# A nanobody against an ArsR-type helix-turn-helix protein

The target was an ArsR-type helix-turn-helix protein from Thermanaerothrix, or possibly one domain of it, from a family known for regulating transcription. Its binding site combined two helical segments, the loop following one of them, and a proline-rich stretch toward the C-terminus.

Target sequence: MNENSAFTDPYDSLAALFRALSHPARLAILEVLREGEACVCHIETLLGLRQAYVSQQLMLLRQSRLVSMRRQGWNVFYYISDPRVFEVLDQARAMLPAPLPPLPRTPASQCTCPKCRIAPQMQ

The binder was a nanobody, numbered here sequentially along its chain and not by an antibody convention.

Starting sequence: QVQLVESGGGLVRPGGSLRLSCAASGSISRFNSMGWYRQAPGKQRELVARINNYGGTYYADSVKGRFTISRDNAKNAVYLQMNSLKPEDTAVYYCNALRISDSLYNYWGQGTQVTVSS

Predicted starting complex, target first:
Amino acid sequence: MNENSAFTDPYDSLAALFRALSHPARLAILEVLREGEACVCHIETLLGLRQAYVSQQLMLLRQSRLVSMRRQGWNVFYYISDPRVFEVLDQARAMLPAPLPPLPRTPASQCTCPKCRIAPQMQ
Amino acid sequence: QVQLVESGGGLVRPGGSLRLSCAASGSISRFNSMGWYRQAPGKQRELVARINNYGGTYYADSVKGRFTISRDNAKNAVYLQMNSLKPEDTAVYYCNALRISDSLYNYWGQGTQVTVSS
């Protein structure tokens, strides 16, 4: 029964959360999403990571319930499910000898990628 | 180990132009994304423009239509052409480069001052 595995290792859930966070690309993606939602093409433009790779990382973040998505027409927008993740990350950053760089925070309305500019989408 | 050195800052009158350069000590083709940030006294550092390794660009609303970011892999440099400068563009401008692989590498330059004043 699956309930026994949850009780036999009470730290498994916490460890899974930290495994989801312990990847440079996923940390960078979370920073892009900190103040708003973004589509894959925004994240690709800002981070220079290919869309297929970004989509794979977003799928992993969704599986961990750190990121959610919504559809609007042909576009899919990703956003933070639980903003408390940043309280954890910000405290972890305070332990580092040097601060991480501020990553771009892009409102969805500023998407300039060709796919988004062609779609019938406001802003 | 990569060093970024900004240049091209200075004093310019409103409406003028400047071109900032960011020279890298290593090949810029290995970075996923490079860009320009600025910080005015008493304010937080803010994004101005970014360019990724395949030419995609992003601009802050406050600079769209006035600033152009470009990169030249052969010269190992990223540029910010700043036209129609306004007093509110006065800030220290910093170059940033990110490489995201099995590790995240983040490099900042030391900044170059841009002052737009009569």
């Amino acid at each position: 029964m699956n309930e026994n595995s949850a009780f036999t290792d009470p730290y498994d859930s916490l460890a899974a959360l930290f495994r989801a966070l312990s990847h440079p690309a996923r940390l960078a993606i979370l920073e892009v999403l900190r103040e708003g939602e973004a589509c894959v093409c925004h994240i690709e433009t800002l981070l220079g990571l290919r869309q297929a790779y970004v989509s794979q990382q977003l799928m992993l973040l969704r599986q961990s319930r750190l990121v959610s998505m919504r559809r609007q027409g042909w576009n899919v927008f990703y956003y933070i499910s639980d903003p408390r993740v940043f309280e954890v990350l910000d405290q972890a950053r305070a332990m580092l000898p040097a601060p991480l760089p501020p990553l771009p925070r892009t409102p969805a309305s500023q998407c300039t990628c060709p796919k988004c500019r062609i779609a019938p989408q406001m802003q | 180990q990569v060093q970024l050195v900004e240049s091209g800052g200075g004093l310019v009158r409103p409406g003028g132009s400047l071109r900032l350069s960011c020279a890298a000590s290593g090949s810029i083709s290995r970075f996923n994304s490079m860009g320009w940030y600025r910080q005015a006294p008493g304010k937080q550092r803010e994004l101005v423009a970014r360019i990724n390794n395949y030419g995609g660009t992003y601009y802050a609303d406050s600079v769209k239509g006035r600033f152009t970011i470009s990169r030249d892999n052969a010269k190992n440099a990223v540029y910010l052409q700043m036209n129609s400068l306004k007093p509110e563009d006065t800030a220290v401008y910093y170059c940033n480069a990110l490489r995201i692989s099995d590790s995240l590498y983040n490099y900042w330059g030391q900044g170059t001052q841009v002052t737009v004043s009569s």

In the starting model, the binder's CDR1 and CDR2 loops lay against target L46 and G48. CDR3 reached target P24, A25, L47 and L49, and joined the framework in meeting the proline-rich stretch. All structures and outcomes described here come from computation, not from measurement. Each variant was compared with the parent sequence, meaning the best design up to that point.

## CDR3 and the far end of CDR2

Carrying I100→K/N106→K, the binder was predicted to be greatly impaired in binding relative to the parent sequence. Binder I100 had rested among target A25, L47 and L49, and binder N106 against target P101, but the variant could not be placed reliably on the target. A charge would be costly to bury in such nonpolar surroundings, although the effects of the two lysines could not be separated. Neither was kept.

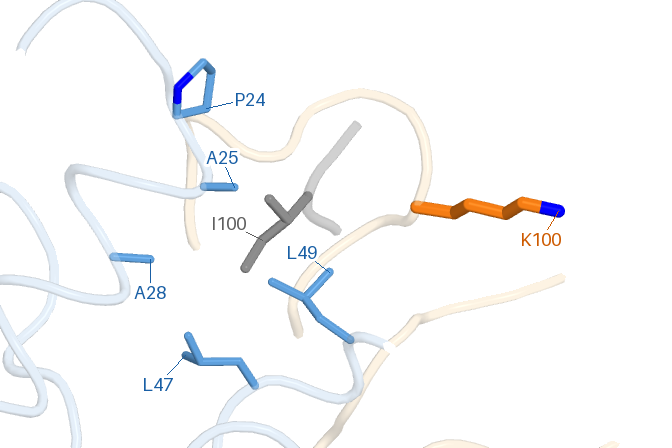
I100→K, with the variant laid onto the parent's pose, showing the old side chain in gray, the new one in orange, and target P24, A25, A28, L47 and L49 in blue. These views use one predicted model apiece and draw its polar contacts as dashes; a bond that most other predictions lack is treated as absent in the text.

There was reason to expect that L98→M made binding neither stronger nor weaker. The leucine in CDR3 had touched target L47 and L103, whereas methionine touched target L47 and P104. A flexible hydrophobic side chain of similar size apparently traded one nonpolar neighbor for another at little cost. The parent sequence retained leucine.

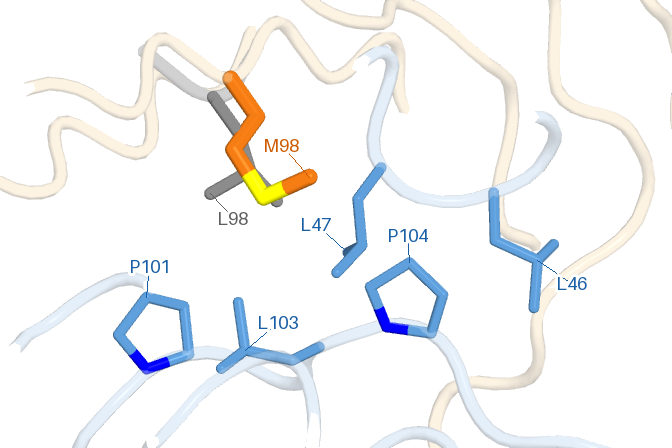
L98→M beside target L46, L47, P101, L103 and P104.

After Y58→A/L104→K, the modelled interface was much less stable. Binder Y58 in CDR2 had lain against target L46 and Q110 and hydrogen-bonded to the latter, while binder L104 in CDR3 had covered target P24. No dependable binding mode emerged for the variant, which was discarded. Removing the aromatic ring, putting a charge beside the proline, or both could have been responsible.

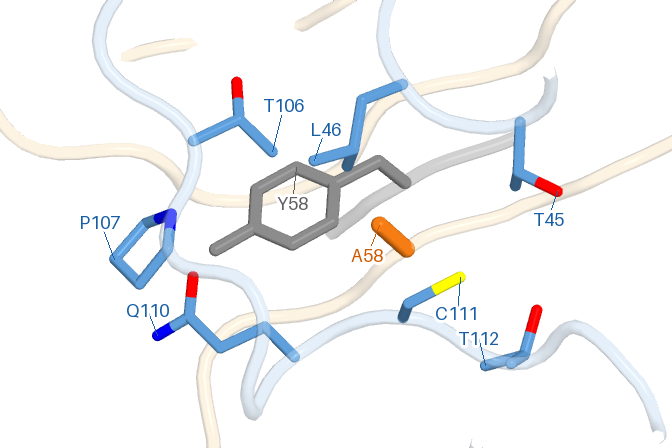
Y58→A near target T45, L46, P107, Q110 and T112.

## The CDR2 face and the tip of CDR3

With Y54→H/G56→S in CDR2, the binder showed improved predicted binding. Tyrosine had leaned on target G48, whereas histidine formed a hydrogen bond to target E44. Binder G56 had only grazed target T45, and serine now settled against it. Both substitutions seemed suited to the polar end of this helix, though neither could be credited alone. They entered the parent sequence together.

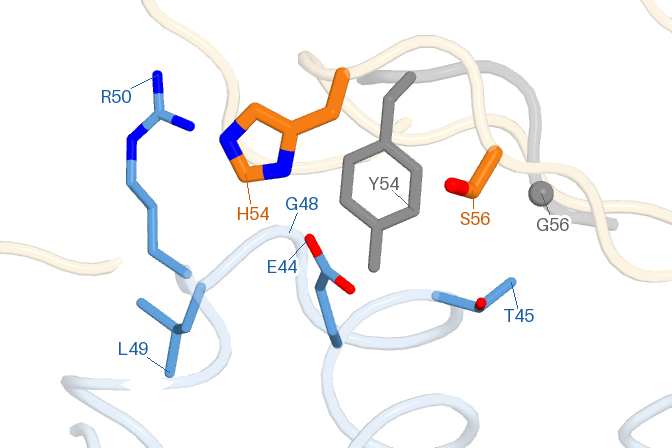
Y54→H/G56→S with target E44, T45, G48, L49 and R50.

There was reason to expect much weaker binding from S101→L. Neither serine nor leucine at this CDR3 position made lasting contact with the target, and the only difference noted elsewhere was a gained contact between binder D61 and target Q110. The contacts therefore did not explain the loss, although an altered loop shape was one possibility. Serine stayed.

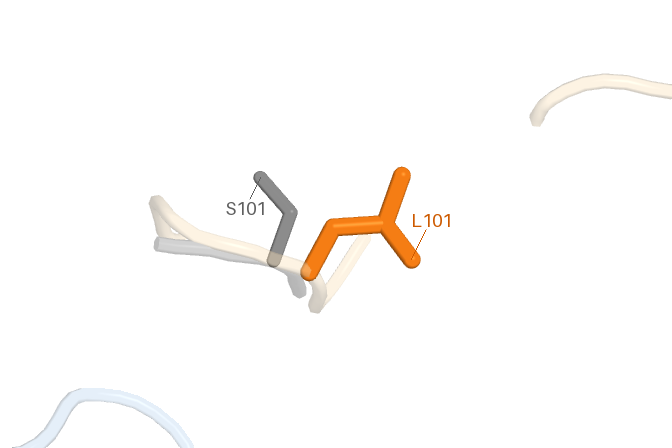
S101→L, with no target residue near enough to be drawn.

The interface after R50→F was predicted to be far less stable. Binder R50, at the base of CDR2, had donated a hydrogen bond to the backbone of target L46 and pressed against target L46 and P104. With phenylalanine, the model found no convincing placement for the binder. The broad, rigid ring may have been unable to fit where the flexible arginine had lain, and the mutation was dropped.

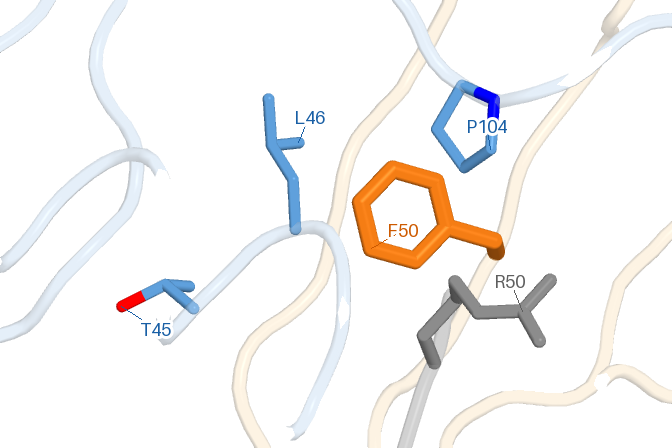
Binder R50→F beside target T45, L46 and P104.

Carrying H54→R, the binder was computed to bind better than the parent sequence. The histidine's hydrogen bond to target E44 gave way to a salt bridge, and the arginine also lay along that glutamate. Binder S33 gained contact with target L47 as well. A long, positively charged side chain is a natural partner for a carboxylate, which probably accounted for the gain. R54 was carried forward.

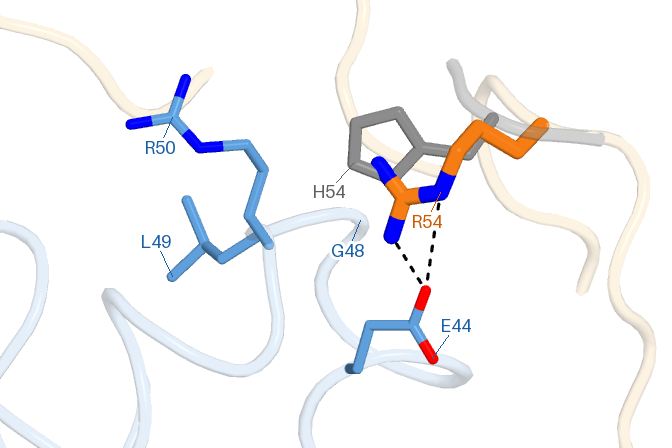
H54→R with target E44, G48, L49 and R50.

## CDR3 between the helices and the proline-rich stretch

D102→I was expected to leave binding about as strong as before. Both aspartate and isoleucine merely brushed target P24. Elsewhere, binder R54 gained a hydrogen bond to the backbone of target L49, and binder S33 lost its contact with target L47. This CDR3 position seemed too peripheral for added hydrophobicity to matter, and the parent sequence kept aspartate.

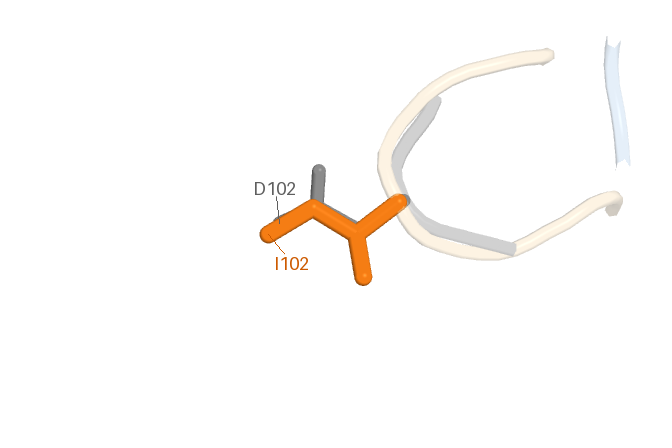
D102→I, with no target residue within drawing range.

After I100→Y, the predicted interface was much less stable. Tyrosine still met target L47 and L49, but touched target A28 in place of A25. Binder N52 lost its hydrogen bond to the backbone of target E44, while binder R54 gained one to the backbone of target L49. The large ring probably fitted the nonpolar patch poorly and shifted the binder enough to affect CDR2. Isoleucine was retained.

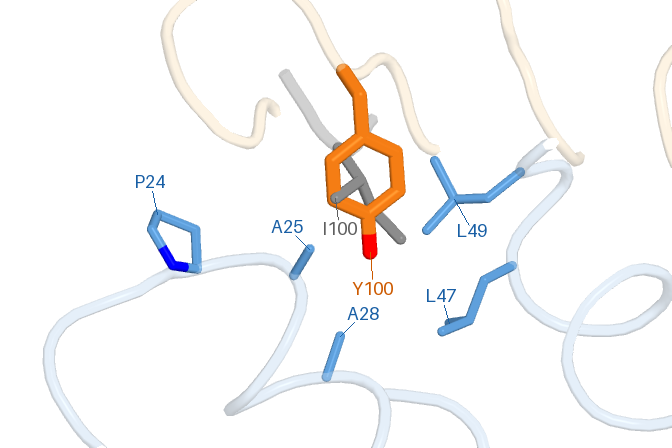
I100→Y among target P24, A25, A28, L47 and L49.

Carrying L98→V, the binder was impaired in predicted binding. In the current parent sequence, L98 rested on target P104, and valine did the same. Since the partner was unchanged, the contacts gave no direct explanation. Given that methionine had been tolerated, the shorter, β-branched valine may have filled the space less well. It was not adopted.

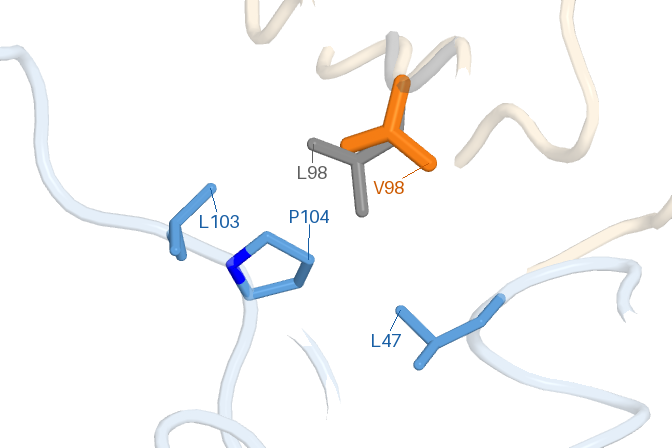
L98→V near target L47, L103 and P104.

There was reason to expect that L98→Y made binding far weaker. Where leucine had met target P104, tyrosine left the complex without a well-defined arrangement, and it too was set aside. Taken together, the substitutions at binder position 98 suggested a space suited to leucine or methionine, underfilled by valine and too tight for an aromatic ring.

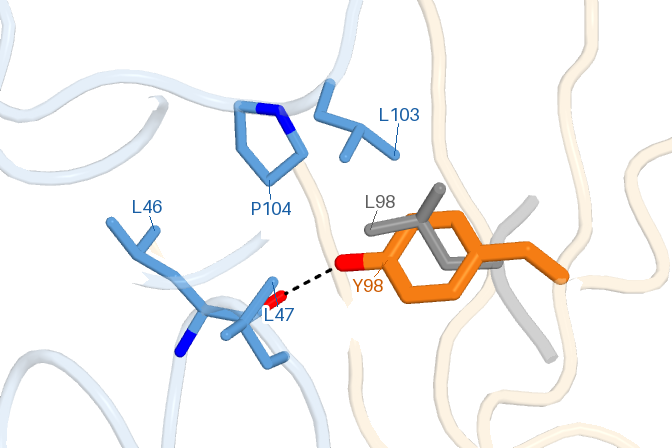
L98→Y near target L46, L47, L103 and P104.

The interface after L104→V was, in the model, much less stable. Binder L104 had spanned target P24 and L103, but valine reached only P24. Binder L98 gained contact with target L47, while binder S33 lost it. The leucine may have mattered because it linked a helix to the proline-rich stretch, across a gap too wide for valine. It remained in the parent sequence.

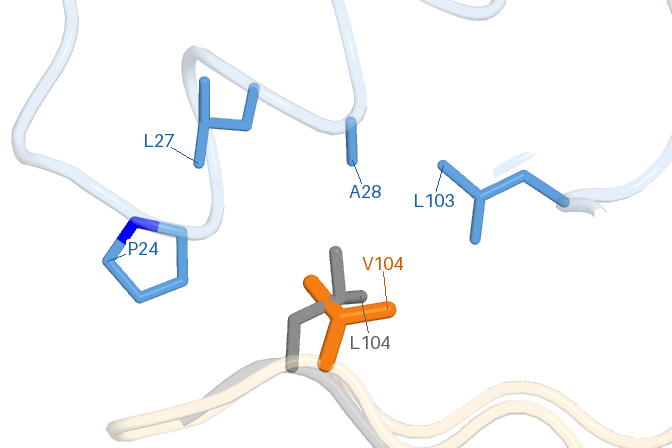
L104→V with target P24, L27, A28 and L103.

## CDR2 along the helix end

Carrying N52→R/R54→Y, the binder was predicted to be severely impaired. Binder N52 had hydrogen-bonded to the backbone of target E44 and fitted against target T45 and G48, while binder R54 had supplied the salt bridge to E44. The variant had no trustworthy docked structure and was rejected. Tyrosine at position 54 had been compatible with a modelled complex at the start, so crowding by arginine at 52 was a reasonable suspect, but its effect was not isolated.

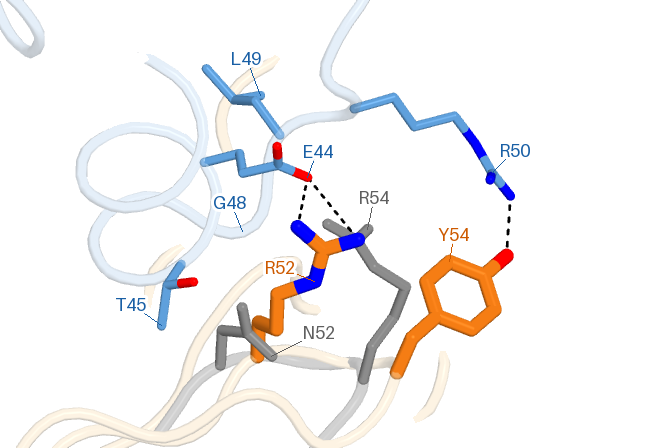
N52→R/R54→Y facing target E44, T45, G48, L49 and R50.

There was reason to expect that R50→I made binding stronger. In this parent sequence, the binder's arginine touched target L46 and hydrogen-bonded to its backbone. Isoleucine gave up that bond but lay against both target L46 and P104, while binder S33 lost contact with target L47. A compact aliphatic group plausibly suited this nonpolar spot better than a partly buried charge. The earlier result with phenylalanine thus seemed to reflect shape more than the missing hydrogen bond. I50 joined the parent sequence.

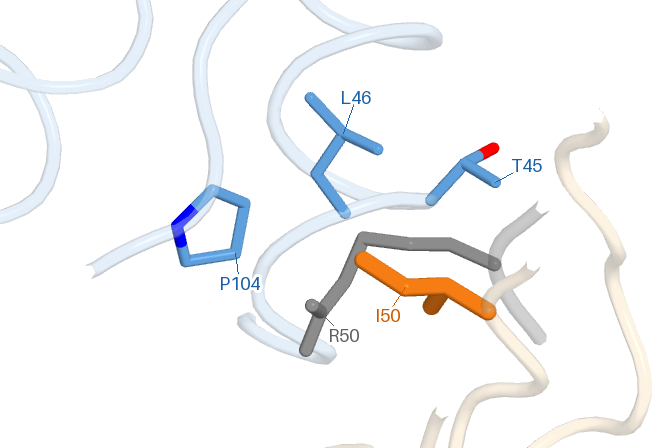
Binder R50→I beside target T45, L46 and P104.

After N53→H, the computed interface was less stable. Histidine preserved the asparagine's hydrogen bond to the backbone of target G48 and added close contact with that glycine, but neighboring binder N52 lost its contact with target T45. The ring may have nudged CDR2 out of its seat, so that an added local contact brought no overall benefit. Asparagine was kept.

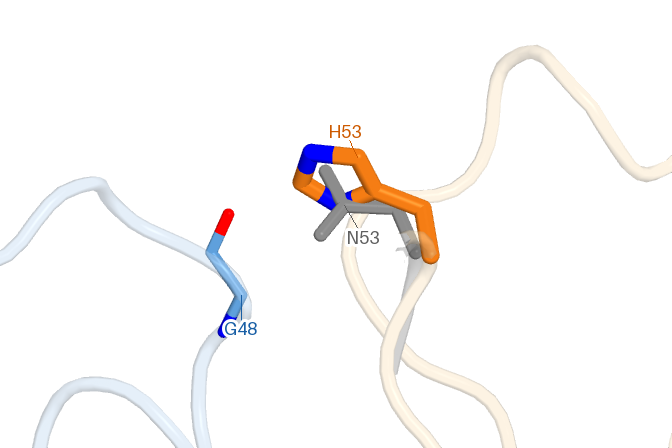
N53→H next to target G48.

## The nonpolar patch around target P24 and A25

With L104→F, the binder was greatly impaired in predicted binding. Phenylalanine touched target P24 and L103, just as leucine had. However, binder S56 lost contact with target T45, and binder N106 lost a hydrogen bond to the backbone of target P101. The bulkier ring may have displaced the binder, which together with the valine result suggested a narrow tolerance for size. The parent sequence was unchanged.

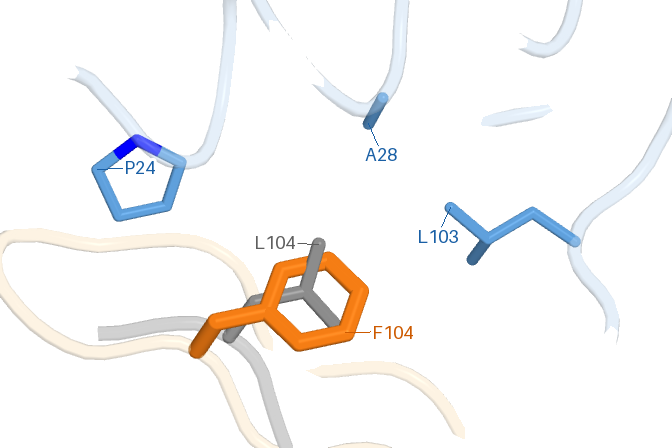
L104→F with target P24, A28 and L103.

There was reason to expect weaker binding after I100→V. Valine maintained the contacts with target A25 and L49 but no longer reached target L47. Removing a single methylene group probably left the patch underfilled, a milder defect than the apparent misfit of tyrosine. Isoleucine stayed.

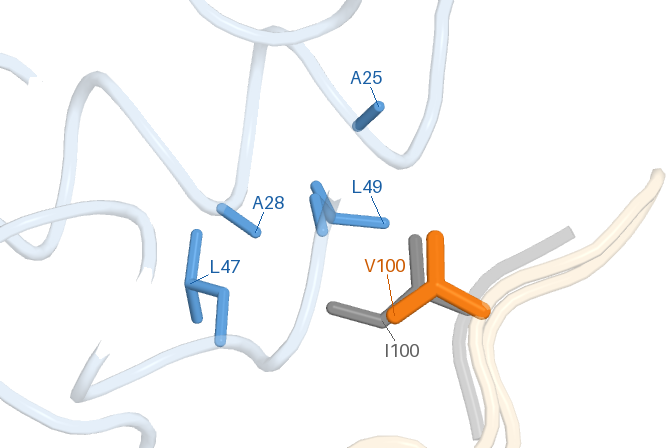
I100→V among target A25, A28, L47 and L49.

## What the target asked of a binder

The best design was the variant that introduced I50. It differed from the start by R50→I/Y54→R/G56→S, all in CDR2, and was predicted to bind far better, with a confidently modelled interface.

Final sequence: QVQLVESGGGLVRPGGSLRLSCAASGSISRFNSMGWYRQAPGKQRELVAIINNRGSTYYADSVKGRFTISRDNAKNAVYLQMNSLKPEDTAVYYCNALRISDSLYNYWGQGTQVTVSS

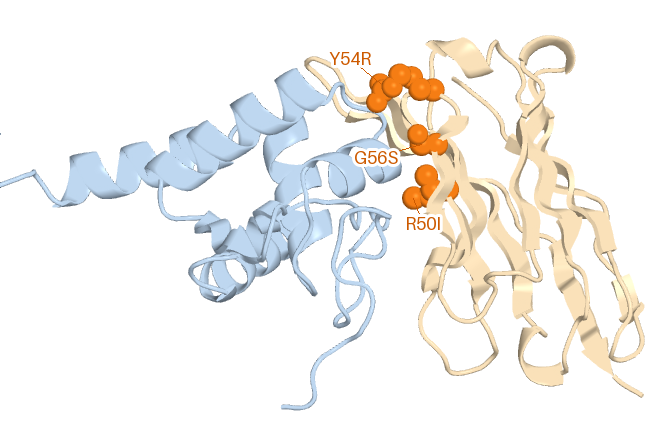
The final complex, with the target in pale blue, the binder in pale orange, and side chains that differ from the start as orange spheres.

The predictions favored closely fitting aliphatic side chains on the target's nonpolar surfaces. These were isoleucine at binder position 50 against target L46 and P104, leucine or methionine at 98 beside the proline-rich stretch, isoleucine at 100 against target A25, L47 and L49, and leucine at 104 between target P24 and L103. Binder Y58 on target H42 and L46, and binder N106 and W108 on target P101 and P102, completed this surface, though none was tested alone.

At the helix end, the predictions favored polar partners. Arginine at binder position 54 paired with target E44, and serine at 56, introduced only alongside another mutation, met target T45. Binder N32, S33, N52 and N53 made hydrogen bonds to the target backbone between E44 and G48.

The predictions disfavored aromatic rings at binder positions 50, 98, 100 and 104, and shortening to valine at 98, 100 or 104. They also went against histidine at 53, leucine at 101, and both paired mutations that put lysine on the nonpolar face, while added hydrophobicity at 102 brought no gain. Overall, they favored side chains matched in size to each hydrophobic space, with a positive charge placed where the target offered a carboxylate.